Mutations in a nanobody against a bacterial sorting domain protein

The target is a secretion system C-terminal sorting domain-containing protein from Robiginitalea, and the binder is a nanobody, numbered sequentially along its chain.

Target sequence: MKQIYLLLFFMGTFGLAAQQTDAVAGSGEARIRLHPNPATANVVYIESDSAAPKTVRVYDLFGKVVLERRLSGDALAIDLLVPGVYMVRVEQKGRYATKKLVVR
Starting binder sequence: QVQLVESGGGLVQAGDSLTLSCAASGRTSSIFLMGWFRQHPGKEREFVASIFWSDGDTYYADSVKGRFTISRDDVKNMVYLQMNSLKPEDTAVYYCAAVIEEGGTLPLGDYLYWGQGTQVTVSS

In silico complex, binder last:
């Protein structure tokens, strides 16, 4: 069971290796804000400096993907998430950011 | 690109305490969180504890709450697991894990790194 979580964590998308040089801190990272956090309602907002679409994956602490969405705006519906702690990975324009999300 | 080395495992008696250490080296500039998993014989790895690098918040599996404490030294990129009131059920190989946030397009699998494991054996 938990190895399946780890396998799903490992079986995330193969990234484009050609952009590995953009992994320098701050220069290759999507600049996002995630709010409210803690979240107490059914929506959180993922804001960035770009209007480009965002691909969002939400992981539990065991590494399982529990929500995946492509957003054209900032609103992420989280009504399917039970209270807990999550990792939110956001991809936008080939850049990534990871944020902790606390759902209450 | 990140190496994790656990230490501090050993054989102890039920009720004893033990501290595990994990050193991270290599590309450690963007640690997102570090933590511990354990694997009982013939079973899959299970979550034990984690600590987020940005705020120091800690999280624990229910089976270890109140007995185990995770802490960190973010200058040395070290994480520690203080294990008190050990039980035979805590016998497992303990693995350090790290999630490293990399900018750009790296696949998610490159964000998660594992140590080699350290054996903890608790005799009754």
């Amino acid at each position: 069971m938990k190895q399946i979580y780890l396998l799903l964590f490992f079986m995330g998308t193969f990234g484009l290796a050609a952009q590995q040089t953009d992994a320098v801190a701050g220069s290759g990272e999507a600049r996002i804000r995630l709010h409210p956090n803690p979240a107490t309602a059914n929506v959180v907002y993922i804001e960035s400096d770009s209007a480009a679409p965002k691909t969002v994956r939400v992981y539990d602490l065991f590494g399982k993907v529990v929500l995946e969405r492509r957003l054209s705006g900032d609103a992420l519906a989280i009504d399917l998430l039970v209270p807990g702690v999550y990792m939110v990975r956001v991809e936008q324009k080939g850049r990534y950011a990871t944020k902790k999300l606390v759902v209450r | 690109q990140v190496q994790l080395v656990e230490s501090g495992g050993g054989l102890v008696q039920a009720g004893d305490s033990l501290t595990l250490s994990c050193a991270a080296s290599g590309r450690t500039s963007s640690i997102f969180l570090m933590g511990w998993f354990r694997q009982h014989p013939g079973k899959e790895r299970e979550f034990v504890a984690s600590i987020f690098w940005s705020d120091g918040d800690t999280y624990y599996a229910d089976s270890v709450k109140g007995r185990f404490t995770i802490s960190r030294d973010d200058v040395k990129n070290m994480v520690y697991l203080q294990m008190n009131s050990l039980k035979p059920e805590d016998t497992a190989v303990y693995y350090c894990a790290a999630v490293i946030e990399e900018g750009g397009t790296l696949p998610l699998g490159d964000y998660l790194y594992w140590g080699q494991g350290t054996q903890v054996t608790v005799s009754s």

Structures and outcomes here are computed, not measured: each effect comes from setting the interface scores that a structure prediction model gives one design against those it gives another.

1. Is complex formation with the target favoured or disfavoured by G103W/L108I, two mutations in CDR3 of the starting design? Prediction: Neither; formation is about as likely as before, so the starting design remains the best design so far. G103 only grazes target Y96, while W103 lies against target G28, Y96 and A97. I108 keeps the contact that L108 has with target Y59, as one greasy side chain replacing another might. The binder also shifts its pose, and the larger contact at 103 brings no predicted benefit overall.

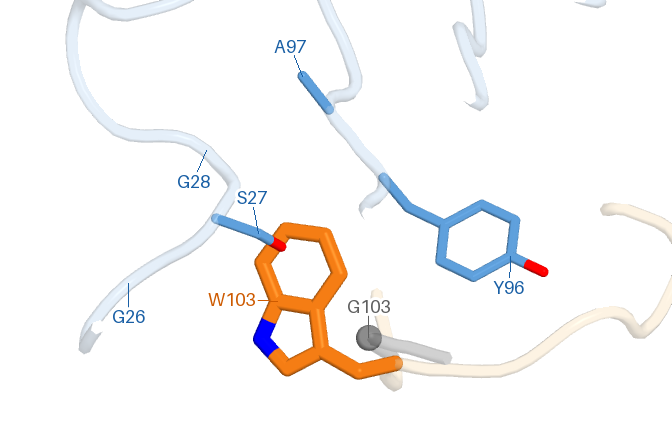
The G103W mutation, with the old side chain in gray, the new one in orange and target residues including G28, Y96 and A97 in blue. Here and below, any dashes link polar atoms that lie close in one sampled model; a bond that most other predictions lack is treated as absent in the text.

2. Would F52Y/Y59G, both in CDR2, be a gain or a loss for binding to the target? Prediction: A loss. The best design so far is unchanged. F52 sits against target L61, V85 and K100, and Y59 shares L61 and V85 with it. The model gives no trustworthy pose for the variant, so its new contacts can't be read. Glycine has no side chain to cover L61 and V85, which may explain the loss, but the two mutations came together and neither can be blamed alone.

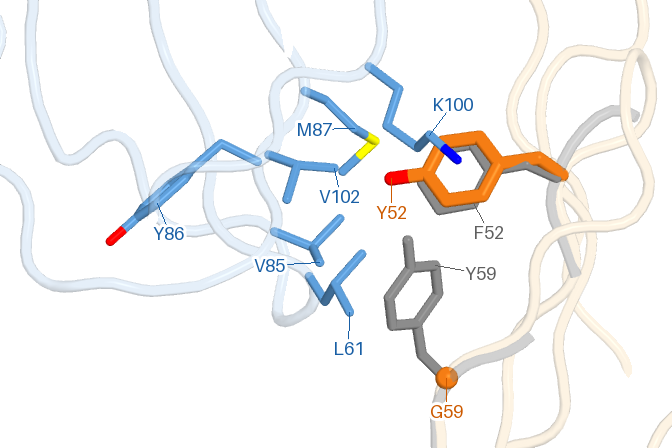
The F52Y and Y59G mutations near target L61, V85 and K100.

3. Choose one label for F52Q/G109W/Y111I, one mutation in CDR2 and two in CDR3: beneficial, detrimental, or neutral. Prediction: Detrimental. None of the three is kept. Before the change, F52 covers target L61, V85 and K100, Y111 rests on target R89, and G109 has no steady contact. The variant's placement is too uncertain to show what replaces them. A likely contributor is the polar glutamine, which suits greasy L61 and V85 less well than phenylalanine does, though the trial does not separate the three.

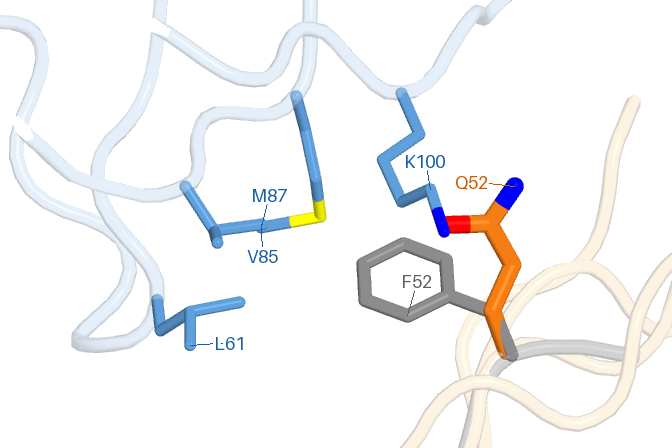
The F52Q mutation beside target L61, V85, M87 and K100.

4. What happens to binding of the target when the binder carries F32S/L33I in CDR1 and L108Y in CDR3? Prediction: Binding probably deteriorates, and the best design so far stands. F32 normally packs against target M87, T98 and K99, L33 touches M87 as well, and L108 meets target Y59. No reliable pose emerges for the triple variant. Serine is small and polar, so it probably gives up much of the cover that F32 provides, but the shares of the other two mutations remain unknown.

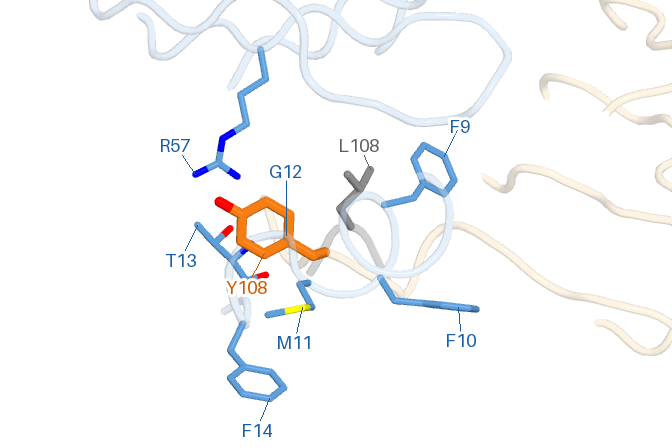
The L108Y mutation, with target residues including F9, F14 and R57.

5. Is complex formation with the target favoured or disfavoured by F52D, a single mutation in CDR2? Prediction: Disfavoured. The phenylalanine stays. Here nothing else changes, so the effect belongs to position 52. F52 lies on target L61, V85 and K100; where D52 would go can't be said with confidence. An acid might seem welcome near the positive K100, but D55 and D57 of the binder already form salt bridges with that lysine. The probable cost is a charged group set beside greasy L61 and V85.

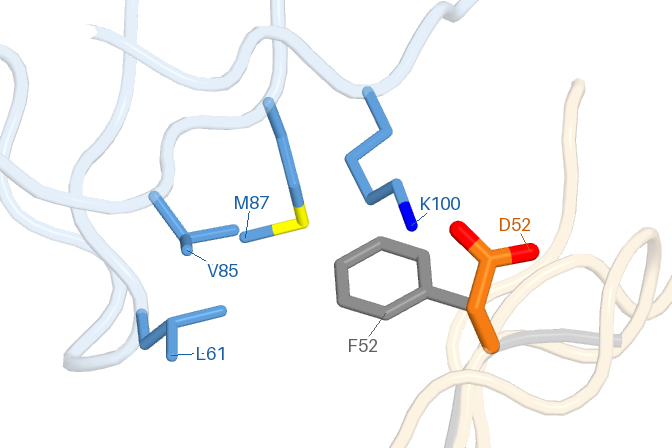
The F52D mutation beside target L61, V85, M87 and K100.

6. Would L33Y/F52D, joining a CDR1 mutation to the CDR2 one just seen, be a gain or a loss for binding to the target? Prediction: A loss. Neither mutation is carried forward. L33 rests on target M87, and F52 on L61, V85 and K100. Again the model does not settle on a pose it can stand behind. Since F52D is predicted to hurt by itself, it probably contributes here too. What the trial does show is that L33Y fails to rescue it; the effect of L33Y alone stays open.

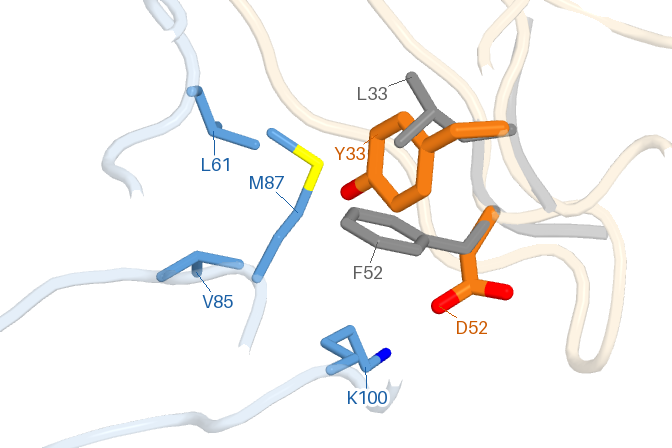
The L33Y and F52D mutations near target L61, V85, M87 and K100.

7. Choose one label for F32Y/T105F/P107T, with one mutation in CDR1 and two in CDR3: beneficial, detrimental, or neutral. Prediction: Detrimental. The best design so far is kept as it was. F32 packs on target M87, T98 and K99, T105 leans on target Y96, and P107 has no steady partner. The variant's pose is unclear, so the new contacts are unknown. Tyrosine adds a polar hydroxyl where F32 meets M87, and phenylalanine is much bulkier than threonine; either could matter, and the trial cannot say which does.

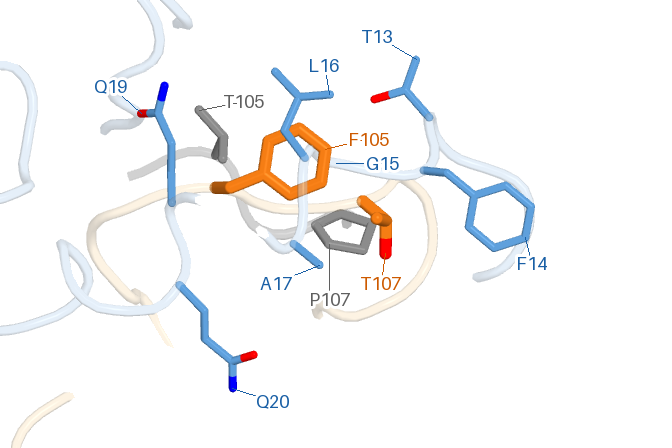
The T105F and P107T mutations, with target residues including F14, L16 and Q19.

8. What happens to binding of the target when the binder carries Y59M, alone, in CDR2? Prediction: Binding probably deteriorates. Y59 is retained. The tyrosine packs on target L61 and V85, and the model offers no dependable position for its replacement. Methionine is greasy too, so a loss of greasiness is a poor explanation. What it lacks is the aromatic ring, and the inference is that the ring matters at this position.

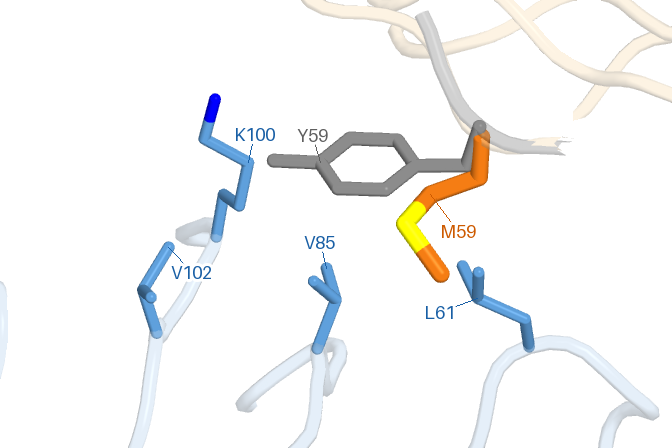
The Y59M mutation beside target L61, V85, K100 and V102.

9. Is complex formation with the target favoured or disfavoured by L108P in CDR3? Prediction: Neither; the variant ranks about level, and the best design so far does not change. L108 packs on target Y59, whereas P108 has no steady contact with the target at all. The pose shifts, however, and the binder's own Y111 now packs on target Y59. One contact with Y59 probably makes up for the other, which would explain why losing the leucine costs so little.

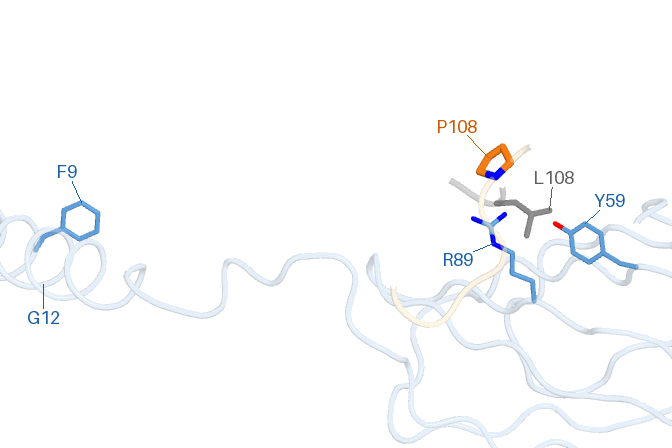
The L108P mutation, with target F9, G12, Y59 and R89.

10. Would F32Y/T105F/L112A, one mutation in CDR1 and two in CDR3, be a gain or a loss for binding to the target? Prediction: A loss. All three are dropped. F32 covers target M87, T98 and K99, T105 sits on Y96, and L112 has no steady contact to lose. The model cannot place the variant convincingly. F32Y and T105F have now failed together in two different trios, which casts doubt on the pair, yet still does not tell one from the other.

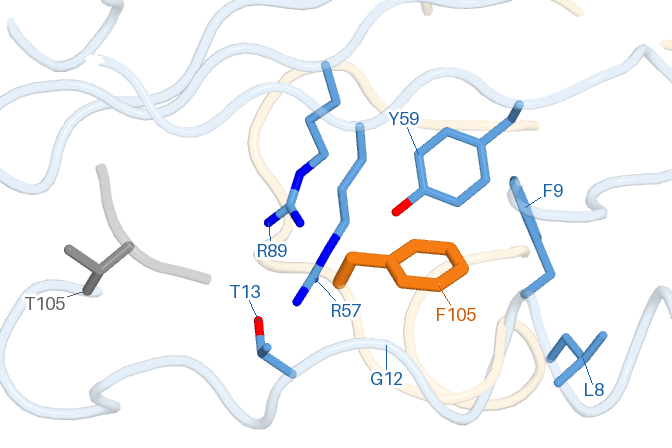
The T105F mutation, with target residues including R57, Y59 and R89.

11. Choose one label for R27T/F52W/E102W, with one mutation in each of the three CDRs: beneficial, detrimental, or neutral. Prediction: Neutral. The set is not carried forward. Positions 27 and 102 have no steady target contact before or after. W52 keeps target V85 and K100, gives up L61 and gains M87, while the binder's framework residue F37 picks up L61 as the pose shifts. Tryptophan is large, greasy and aromatic like phenylalanine, which may be why this site tolerates it.

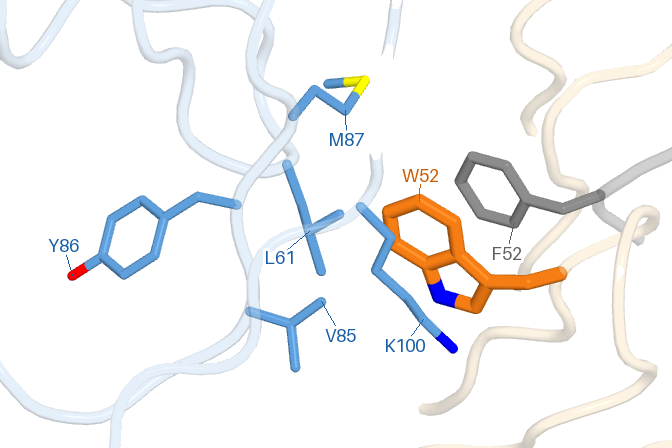
The F52W mutation beside target L61, V85, M87 and K100.

12. What happens to binding of the target when the binder carries I100L, a single mutation in CDR3? Prediction: Binding probably improves. L100 is carried forward, and this variant becomes the best design so far. I100 has no steady target contact, and L100 does little more than graze T98. The pose shifts, and the neighbouring E101 gains a hydrogen bond from its backbone to target T98. Leucine and isoleucine are equally greasy and equal in size, so the side chain alone does not explain the gain; the new backbone bond may.

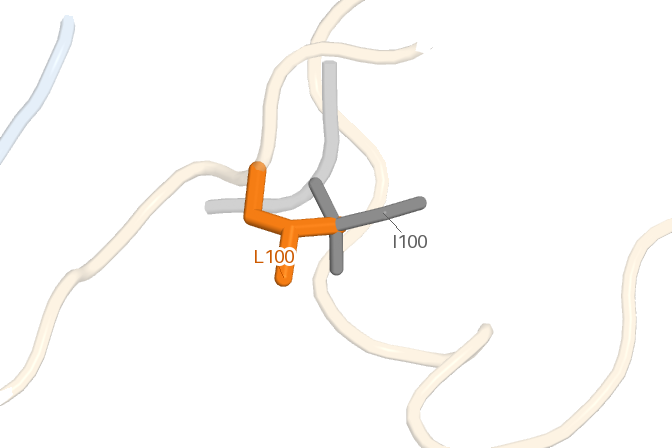
The I100L mutation, with no target residue close enough to be drawn.

13. Is complex formation with the target favoured or disfavoured by F32Y/T105S, in CDR1 and CDR3, now made on the design with L100? Prediction: Disfavoured, and strongly so. The best design so far holds. F32 here packs on target M87, T98, K99 and K100, while T105 merely grazes Y96. The variant's pose is not reliable. With so little contact at T105 to lose, suspicion falls on F32Y and its added hydroxyl, but this is inference, since the two were not tried apart.

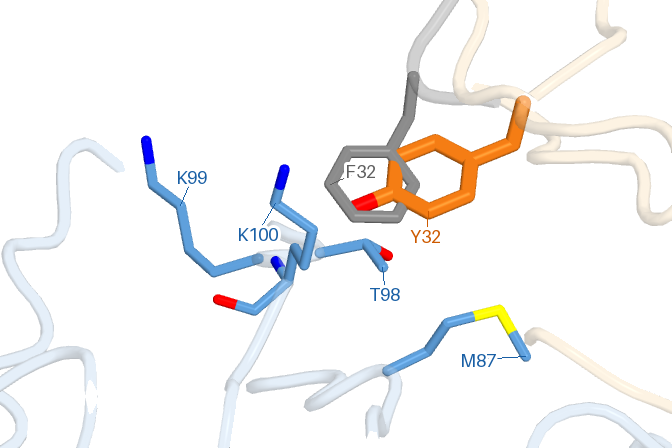
The F32Y mutation beside target M87, T98, K99 and K100.

14. Would F32N/Y111F, in CDR1 and CDR3, be a gain or a loss for binding to the target? Prediction: A loss, and a large one. Both residues stay as they were. F32 packs on target M87, T98, K99 and K100, and Y111 packs on target Y59. No pose for the variant can be trusted. Asparagine is smaller and polar, a poor substitute for a greasy ring against M87. Y111F keeps its ring, so it looks the milder change, though its own effect is not isolated.

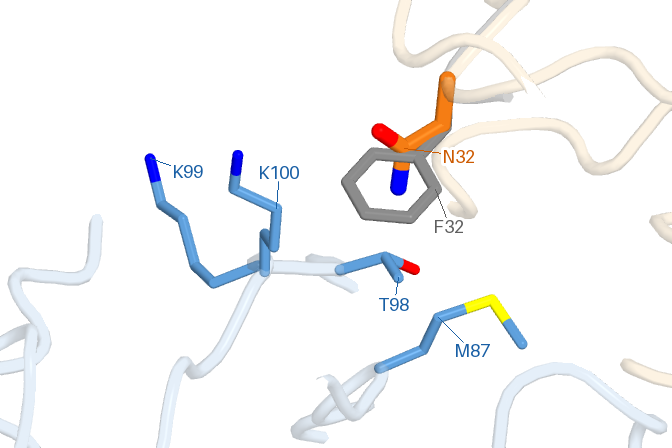
The F32N mutation beside target M87, T98, K99 and K100.

15. Choose one label for F32S/E101H/E102Y, one mutation in CDR1 and two in CDR3: beneficial, detrimental, or neutral. Prediction: Detrimental, by a wide margin. Nothing is carried forward. F32 has its broad contact with M87, T98, K99 and K100; E101 bonds through its backbone to target T98 but sits near target E29, a like charge; E102 only brushes Y96. The variant's new contacts can't be read. Removing the negative charge near E29 does not save it, and the loss of the F32 ring is a plausible cause among three.

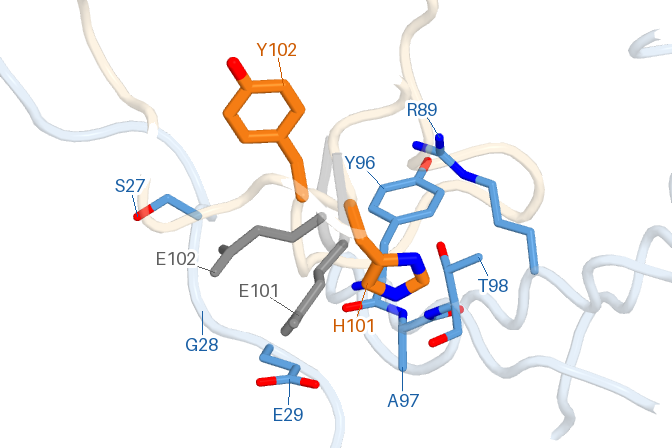
The E101H and E102Y mutations, with target residues including E29, Y96 and T98.

16. What happens to binding of the target when the binder carries T105S/P107T/Y111D, all in CDR3? Prediction: Binding probably improves. All three are carried forward together, giving a new best design so far. S105 makes a backbone hydrogen bond to target R89, T107 hydrogen-bonds to target R57, and D111 trades the old packing on Y59 for packing and a salt bridge with R89. As the pose shifts, L106 gains contacts with T55 and R57, while E101 loses its backbone bond to T98. An acid opposite a positive arginine is a sound match, but the credit belongs to the set.

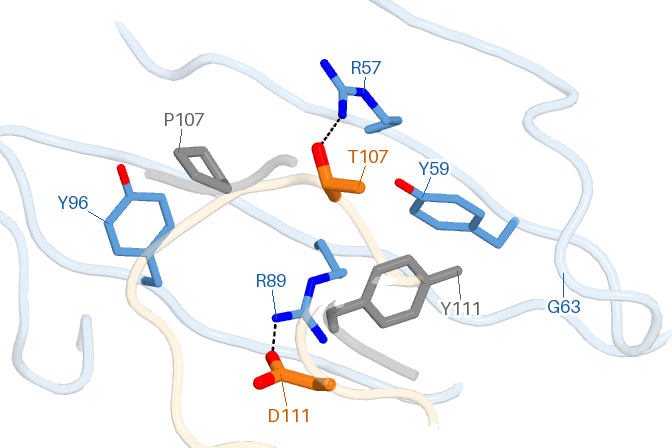
The P107T and Y111D mutations, with target R57, Y59, G63, R89 and Y96.

17. Is complex formation with the target favoured or disfavoured by F32Y/W53G/G104F, with one mutation in each CDR? Prediction: Disfavoured, strongly. The best design so far is unchanged. This time the new contacts can be read. Y32 still packs on target T98 and K99 and its side chain bonds to the backbone of K100, but it loses M87. W53 touches nothing steadily before or after, and F104 only grazes R89 and Y96. Y59 even gains contact with K100, while L106 loses its backbone bond to R57. These modest changes do not explain so large a drop.

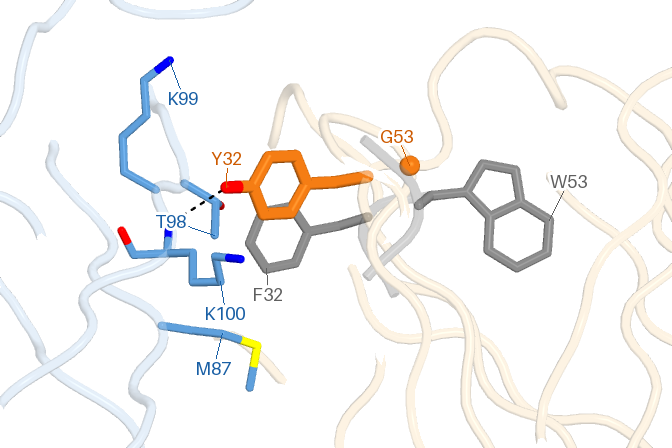
The F32Y and W53G mutations, with target M87, T98, K99 and K100.

18. Would D57Q/L100P/S105G, one mutation in CDR2 and two in CDR3, be a gain or a loss for binding to the target? Prediction: A loss, and a large one. D57, L100 and S105 are all kept. D57 forms a salt bridge with target K100, L100 lightly touches R89, and S105 has its backbone bond to R89. The variant has no pose worth interpreting. Glutamine carries no charge, so it cannot replace the salt bridge, which probably accounts for part of the loss; the other two mutations may add to it.

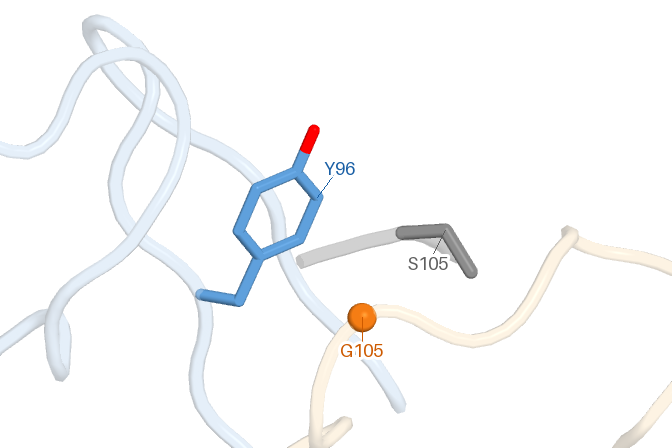
The S105G mutation, with target Y96.

19. Choose one label for D111L/L112F, two neighbouring mutations in CDR3: beneficial, detrimental, or neutral. Prediction: Beneficial, by a wide margin. Both are carried forward. L111 gives up the salt bridge with R89 and packs on target Y59 and M87 instead, while F112 packs on F62 and G63, where L112 had no steady contact. The pose shifts: F52 adds M87 and L100 gains backbone bonds to R89 and T98, but L33 loses M87, S105 its backbone bond to R89, and L106 its contact with T55. The likely reason is more greasy contact, which seems to outweigh the lost charge pair; the two mutations are not separated.

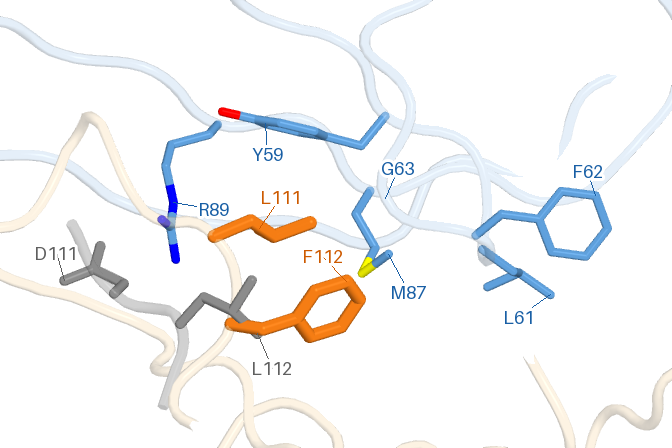
The D111L and L112F mutations, with target residues including Y59, F62, M87 and R89.

The best design overall is this latest one, which carries I100L, T105S, P107T, Y111L and L112F relative to the start. It is predicted to bind far better than the starting design, with a confidently modelled interface.

Final binder sequence: QVQLVESGGGLVQAGDSLTLSCAASGRTSSIFLMGWFRQHPGKEREFVASIFWSDGDTYYADSVKGRFTISRDDVKNMVYLQMNSLKPEDTAVYYCAAVLEEGGSLTLGDLFYWGQGTQVTVSS

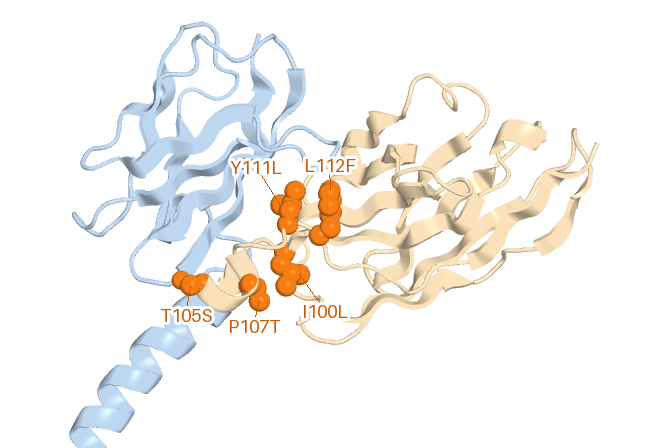
The whole final complex, with the target in pale blue, the binder in pale orange and the side chains that differ from the start as orange spheres.

What, then, does this target seem to want from a binder? The predictions favour greasy, aromatic cover over its exposed greasy residues. Position 52 should hold a large aromatic: phenylalanine covers L61, V85, M87 and K100, tryptophan is tolerated in company, and aspartate alone is predicted to hurt. Position 59 favours tyrosine, since methionine alone does worse. Position 32 favours phenylalanine against M87, T98, K99 and K100; every set replacing it with tyrosine, serine or asparagine loses, though it was never changed alone.

The lysine at K100 favours acids at 55 and 57, both of which keep their salt bridges; the only set that removes one, D57Q, fares far worse, with other mutations present.

In CDR3, the predictions favour leucine at 100, the one gain here from a single mutation. Small serine at 105 sits well in the final design, bonding to E91 and G94, while sets with phenylalanine or glycine there lose. Position 108 is more forgiving: proline alone is neutral, and the final leucine packs on R57, R89, E91 and Y96. Leucine at 111 and phenylalanine at 112 do well as a pair, reaching Y59, M87, F62 and G63. Aspartate at 111 also served in an earlier winning set, so a charge pair with R89 is a workable second choice.

What to avoid, on these predictions, is polar or charged groups at 52, anything but phenylalanine at 32, and loss of the ring at 59.